# Side-chain swaps in a minibinder against a bacteriocin immunity protein

The target is a bacteriocin immunity protein from Lactobacillus.

Target sequence: MDIKDVVDQVKEIKEEQSDPEVAHLLEDNLYEQVLNMIASSKCSDPKSFAKEALKTKDILFRRWYA

Starting binder: SAESLARRVFRMLVRAYRRDGYVDLRRFARRAARELRRRVPEVILDILGEHVAQIKIRDSSGRSYTILIRTDKVTVVLLNAETGKYLKLRLHQ

This is the structural model for those sequences.
Amino acid sequence: MDIKDVVDQVKEIKEEQSDPEVAHLLEDNLYEQVLNMIASSKCSDPKSFAKEALKTKDILFRRWYA
Amino acid sequence: SAESLARRVFRMLVRAYRRDGYVDLRRFARRAARELRRRVPEVILDILGEHVAQIKIRDSSGRSYTILIRTDKVTVVLLNAETGKYLKLRLHQ
């Protein structure tokens, strides 16, 4: 996974904004992907990856299941 | 393949919805998980809400996927946990 993959996934999460359960699923998985890269020493720039992934927090959707 | 499994779950969901006009999430999700256990070695079902469940699977090659089920929108989502690629199947607009 490179930084472009993170940018693309953030865009996809925004596109699923009207489907909060789908957006939440994708967001959780993105964070897990980034954390796994960092934890396994496979991330060359943890700060940039974390910053890009956290842009999903600016997307308005509920993060609880109804 | 994971896609064929997700499409099978989706067909089961559509058929249940067309038969009854609604779908009980817990009963359906347990049935879907049972069907998947016949086909892949690892299946974990999580009931997330009244209309939402997810089923995490690991296939025989060790690949991990999540199948999200929305009974109120007659929707199944297949997520490849390793790539973030996903497929959304929804009964017509």

All structures and binding outcomes here are computed predictions, not measurements.

## Trial 1: L68V/A81R

With L68V/A81R, the design is predicted to bind worse than the start, which remains the running best. On binder strand 3, Leu68 lies against target Glu21, Val22 and Leu25, whereas the shorter valine reaches only Leu25. Binder loop residue 81 keeps its backbone hydrogen bond to target Asn29. Reduced packing is a plausible cause, although the swaps are not tested separately.

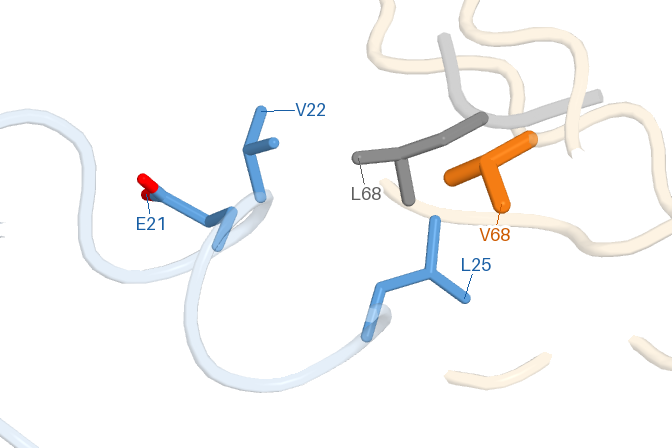
L68V, with the old side chain in gray, the new one in orange and target Glu21, Val22 and Leu25 in blue. In every panel, a dashed line is a polar contact in that particular model; a bond that most other predictions lack is treated as absent in the text.

## Trial 2: V77I/R90Q

V77I/R90Q is a predicted loss. Isoleucine at position 77 of binder strand 4 retains contact with target Val22 and adds Leu25. On strand 5, glutamine gives up Arg90's salt bridge to target Asp19 and finds no lasting partner. The added packing may not make up for the missing charge.

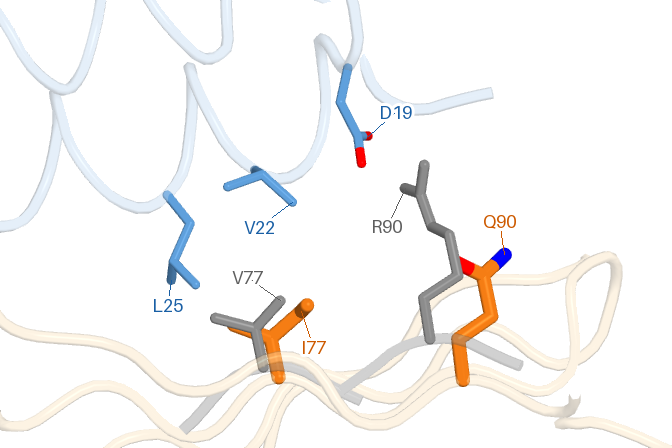
V77I/R90Q beside target Asp19, Val22 and Leu25.

## Trial 3: L79H/G84N

The L79H/G84N variant scores far below the running best. Leu79, on binder strand 4, originally rests against target Leu25 and Asn29, while Gly84 on strand 5 only grazes the target. The variant cannot be placed reliably, so its contacts are unknown. A polar histidine may suit the leucine's site poorly, but either swap could be responsible.

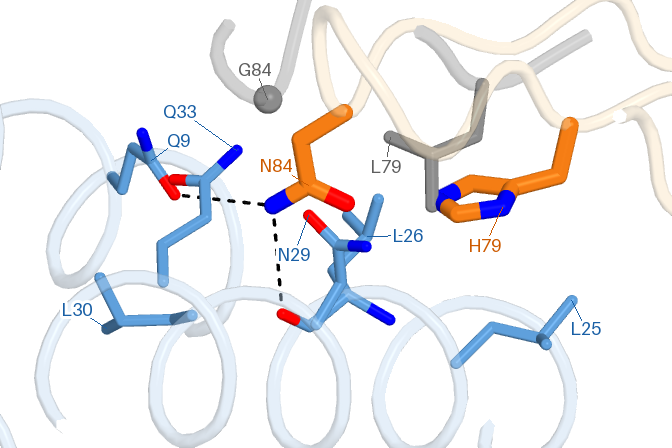
L79H/G84N with target Gln9, Leu25, Leu26, Asn29, Leu30 and Gln33.

## Trial 4: K73E/N80G

K73E/N80G is expected to be a much weaker binder. In the running best, binder loop residue Lys73 forms a salt bridge with target Asp19, and Asn80 on strand 4 lightly brushes target Asn29. No dependable bound arrangement emerges for the variant. Glutamate would presumably repel Asp19, and glycine could loosen the strand.

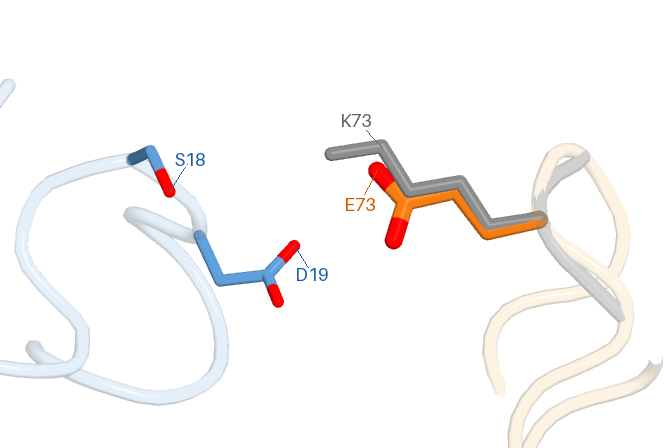
K73E laid onto the earlier design's pose, near target Ser18 and Asp19.

## Trial 5: R70F/L79M

R70F/L79M brings a large predicted loss. On binder strand 3, phenylalanine touches target Glu21 and Val22 but cannot reproduce Arg70's salt bridge to Glu21. Binder Met79 keeps the leucine's partners, target Leu25 and Asn29, while binder Val52, Thr66 and Leu68 all lose packing. The ring or the more flexible methionine may disturb the surrounding fit.

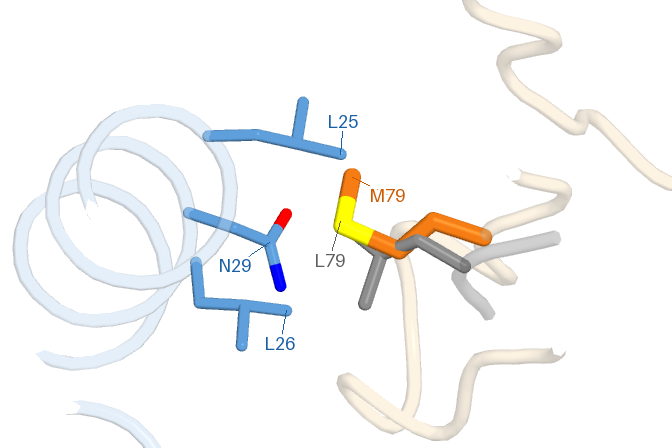
L79M against target Leu25, Leu26 and Asn29.

## Trial 6: A81V/Y86R

The A81V/Y86R design is predicted to bind worse. Tyr86, on binder strand 5, lies across target Glu12, Glu16 and Leu26 and hydrogen-bonds to Glu16. Arginine forms salt bridges with those glutamates and still touches Leu26, and binder Val81 preserves the backbone bond to target Asn29. These contacts look favorable and do not explain the loss.

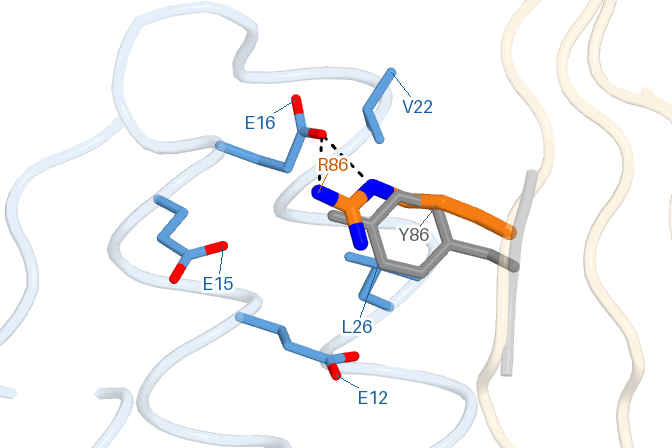
Y86R among target Glu12, Glu15, Glu16, Val22 and Leu26.

## Trial 7: Q54N/Y86M

Q54N/Y86M scores far below the running best. Position 54 on binder strand 2 only skims target Leu25 with either residue. Binder Met86 covers the same target residues as tyrosine but lacks its hydrogen bond to Glu16, and binder Lys88 and Arg90 lose their salt bridges to target Asp19. This suggests that packing alone is insufficient beside the acidic patch.

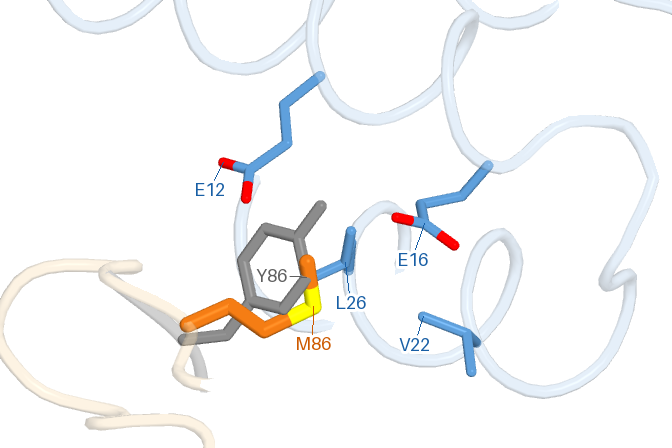
Y86M with target Glu12, Glu16, Val22 and Leu26.

## Trial 8: T66I/V77F

With T66I/V77F, the design is expected to be a weaker binder. Both positions keep their partners: Ile66 on binder strand 3 meets target Leu25, and Phe77 on strand 4 meets target Val22. However, binder Lys88 and Arg90 no longer pair with target Asp19, possibly because the bulky ring crowds the neighboring strand.

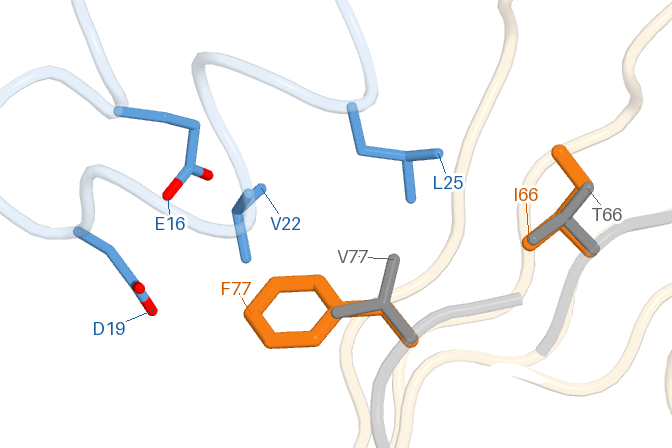
T66I/V77F near target Glu16, Asp19, Val22 and Leu25.

## Trial 9: K88M

The single swap K88M is predicted to bind far worse. Lys88, on binder strand 5, forms salt bridges with target Glu16 and Asp19, and with methionine there the model of the complex becomes unreliable. Methionine is similar in length but uncharged, so the positive charge between these acids is probably what matters.

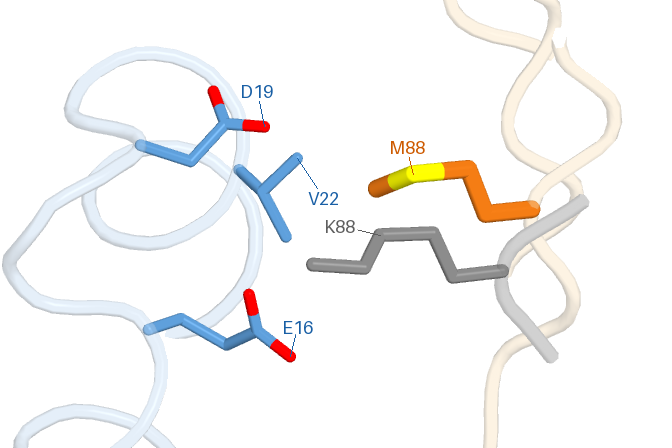
K88M facing target Glu16, Asp19 and Val22.

## Trial 10: L79E/K88Y

For L79E/K88Y, the predicted loss is large. The variant has no trustworthy placement, so only the old contacts offer clues. Glutamate would put a charge where binder Leu79 meets the nonpolar target Leu25, and tyrosine removes the charge that binder Lys88 offers to target Glu16 and Asp19. Either could be costly.

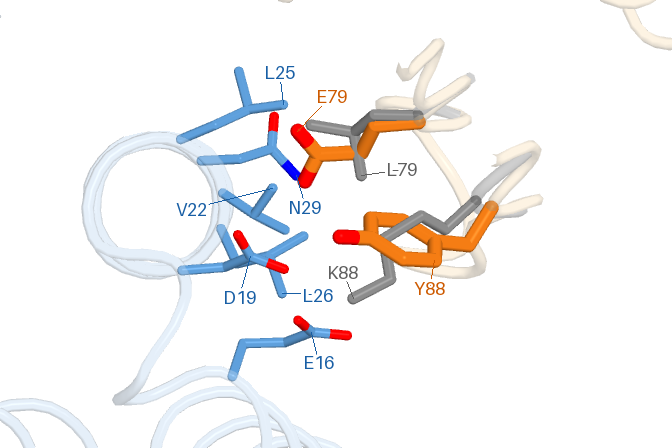
L79E/K88Y laid onto the earlier design's pose, with target Glu16, Asp19, Val22, Leu25, Leu26 and Asn29.

## Trial 11: S64P/T66I

S64P/T66I scores above the starting design and becomes the running best. Both swaps lie on binder strand 3, where position 64 makes no persistent target contact before or after. Isoleucine replaces the partly polar Thr66 against target Leu25, and binder Leu79 now also reaches target Leu26.

A better hydrophobic match may help, as may local stiffening by proline. T66I also appears in the predicted loss of trial 8, so its own contribution is unresolved.

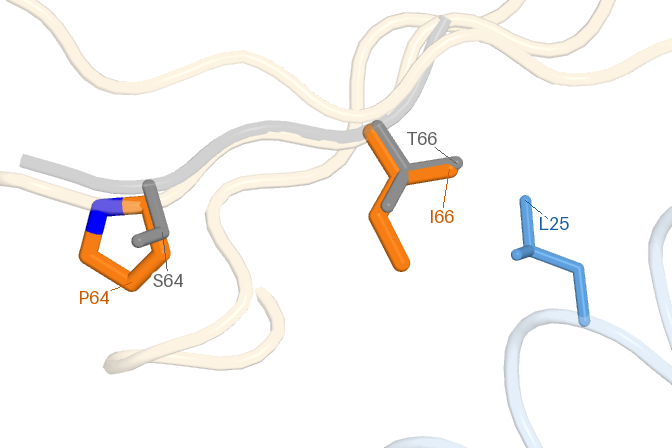
S64P/T66I with target Leu25.

## Trial 12: R70N

Added to the new running best, R70N gives a predicted gain and is carried forward. Binder Arg70 forms salt bridges with target Asp19 and Glu21 but also sits near the positively charged target Arg62. The smaller asparagine makes only marginal contact with Glu21. Binder Lys73 picks up a salt bridge to Glu21, while binder Arg90 loses its bridge to Asp19.

Relief of repulsion may outweigh the lost pairings. Phenylalanine also removes the charge, yet is part of the predicted loss in trial 5, where its bulk or the accompanying L79M may account for the difference.

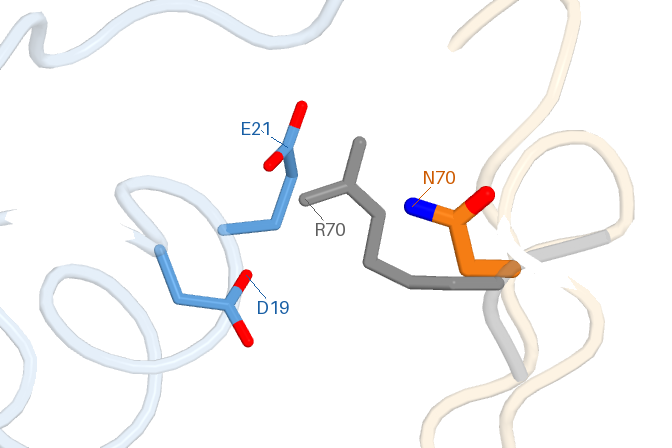
R70N beside target Asp19 and Glu21.

## Trial 13: T83Q/Y86N

T83Q/Y86N is expected to be a far weaker binder than the running best. Binder Asn86 abandons the tyrosine's site on target Glu12, Glu16 and Leu26 and hydrogen-bonds to Gln9, Asn29 and Gln33. Binder loop residue 83 gains a backbone bond to Gln33. The binder shifts, losing contacts with target Tyr65 and Ala66, which suggests that the tyrosine helps hold it in register.

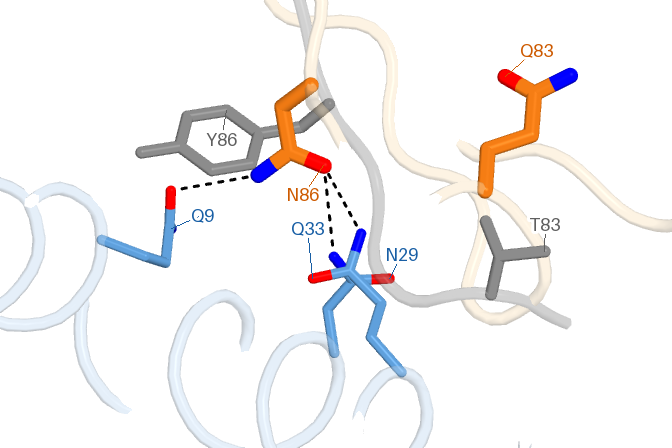
T83Q/Y86N near target Gln9, Asn29 and Gln33, with the old binder laid onto the new pose.

## Trial 14: V52F/K88Y

The V52F/K88Y variant is predicted to bind much worse. Binder Tyr88 hydrogen-bonds to target Asp19 and touches Val22, but the lysine's salt bridges are gone. On binder strand 2, Phe52 contacts target Trp64 in place of Tyr65, and the backbone bond between binder Glu50 and target Ala66 disappears. The result fits a need for charge at position 88, although V52F may contribute.

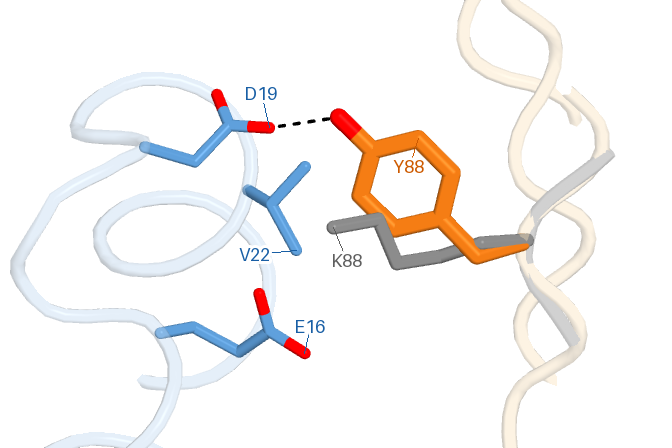
K88Y with target Glu16, Asp19 and Val22.

## Trial 15: Y17V

Y17V scores about level with the running best and is not kept. Position 17 lies on binder helix 1, where neither tyrosine nor valine consistently reaches the target, which probably explains the lack of effect.

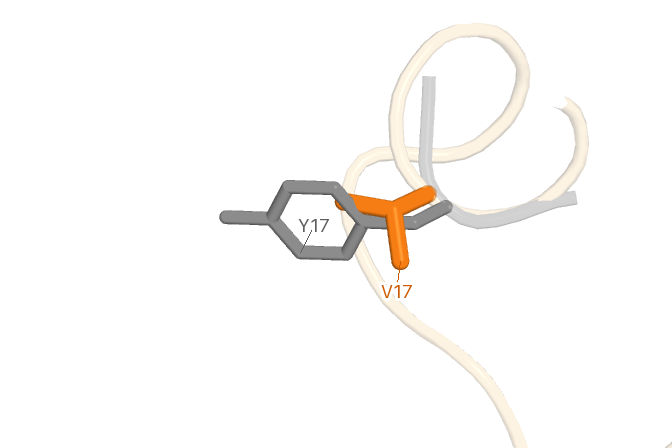
Y17V, with no target residue close enough to draw.

## Trial 16: A81G/Y86Q

A81G/Y86Q produces a large predicted loss. The variant's position on the target is too uncertain to assign contacts. Glutamine can form hydrogen bonds but lacks the ring that binder Tyr86 lays over target Glu12, Glu16 and Leu26. Glycine may also loosen the binder loop that bonds to target Asn29.

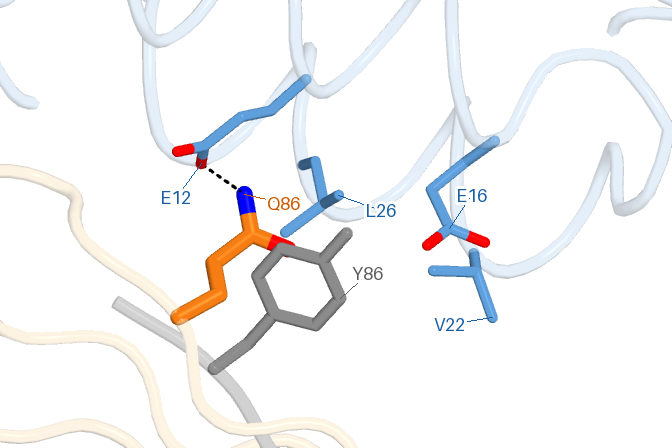
Y86Q near target Glu12, Glu16, Val22 and Leu26.

## Trial 17: Q54N/G84L

Q54N/G84L is expected to be a stronger binder, and both swaps are kept. Where Gly84 on binder strand 5 hardly reaches the target, leucine nestles against target Met1 and Gln9 and makes a backbone hydrogen bond to Gln9. Binder residue 54 still only skims target Leu25. Elsewhere, binder His51 gains packing and a backbone bond with target Ala66, while binder Val52 and Leu68 lose some packing.

The contacts point to Leu84 filling unused space, but no variant isolates that swap.

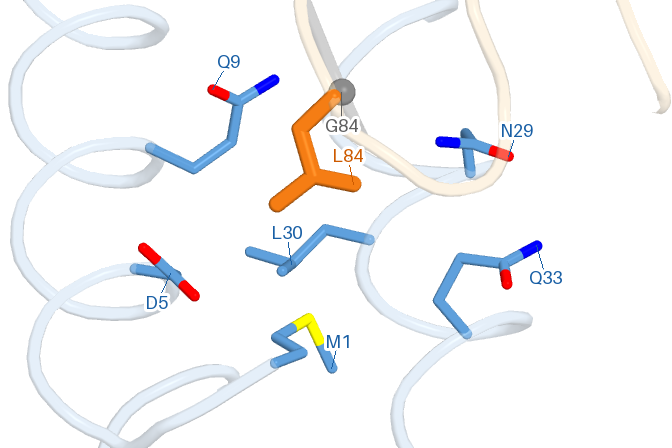
G84L among target Met1, Asp5, Gln9, Asn29, Leu30 and Gln33.

## The final design

The overall best design carries Q54N/S64P/T66I/R70N/G84L. It is predicted to bind far better than the start, and its interface is modelled with confidence.

Final binder: SAESLARRVFRMLVRAYRRDGYVDLRRFARRAARELRRRVPEVILDILGEHVANIKIRDSSGRPYIILINTDKVTVVLLNAETLKYLKLRLHQ

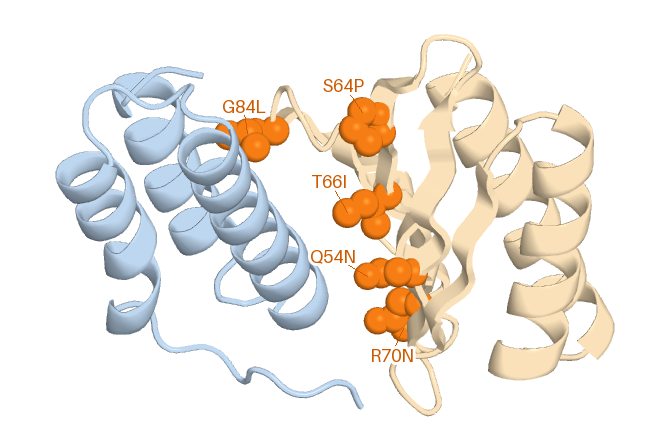
The final complex, with the target in pale blue, the binder in pale orange and the side chains that differ from the start as orange spheres.

## What this target wants from a binder

The predictions favor a sheet that presents medium-sized aliphatic side chains to target Leu25 and Leu26. Binder Ile66, Leu68, Val77 and Leu79 form this center. Around it, binder Leu84 covers target Met1 and Gln9, binder Leu48 and Val52 meet target Tyr65, and the backbones of binder His51 and Ala81 bond to target Ala66 and Asn29, respectively.

The target's acidic patch calls for well-placed positive charge. The clearest evidence is for binder Lys88, between target Glu16 and Asp19; binder Lys73 and Arg90 also pair with Asp19 in the final model. At binder position 70, near target Arg62, a small neutral residue is preferred to arginine. Binder position 86 appears to need tyrosine's combination of ring and hydroxyl, since every variant replacing it scores lower, though always alongside another swap.

The predictions argue against removing the charge at binder position 88. More tentatively, because the evidence comes from paired swaps, they also disfavor an acid at 73, polar residues at 79, a shorter side chain at 68 and bulky rings at 52, 70 or 77.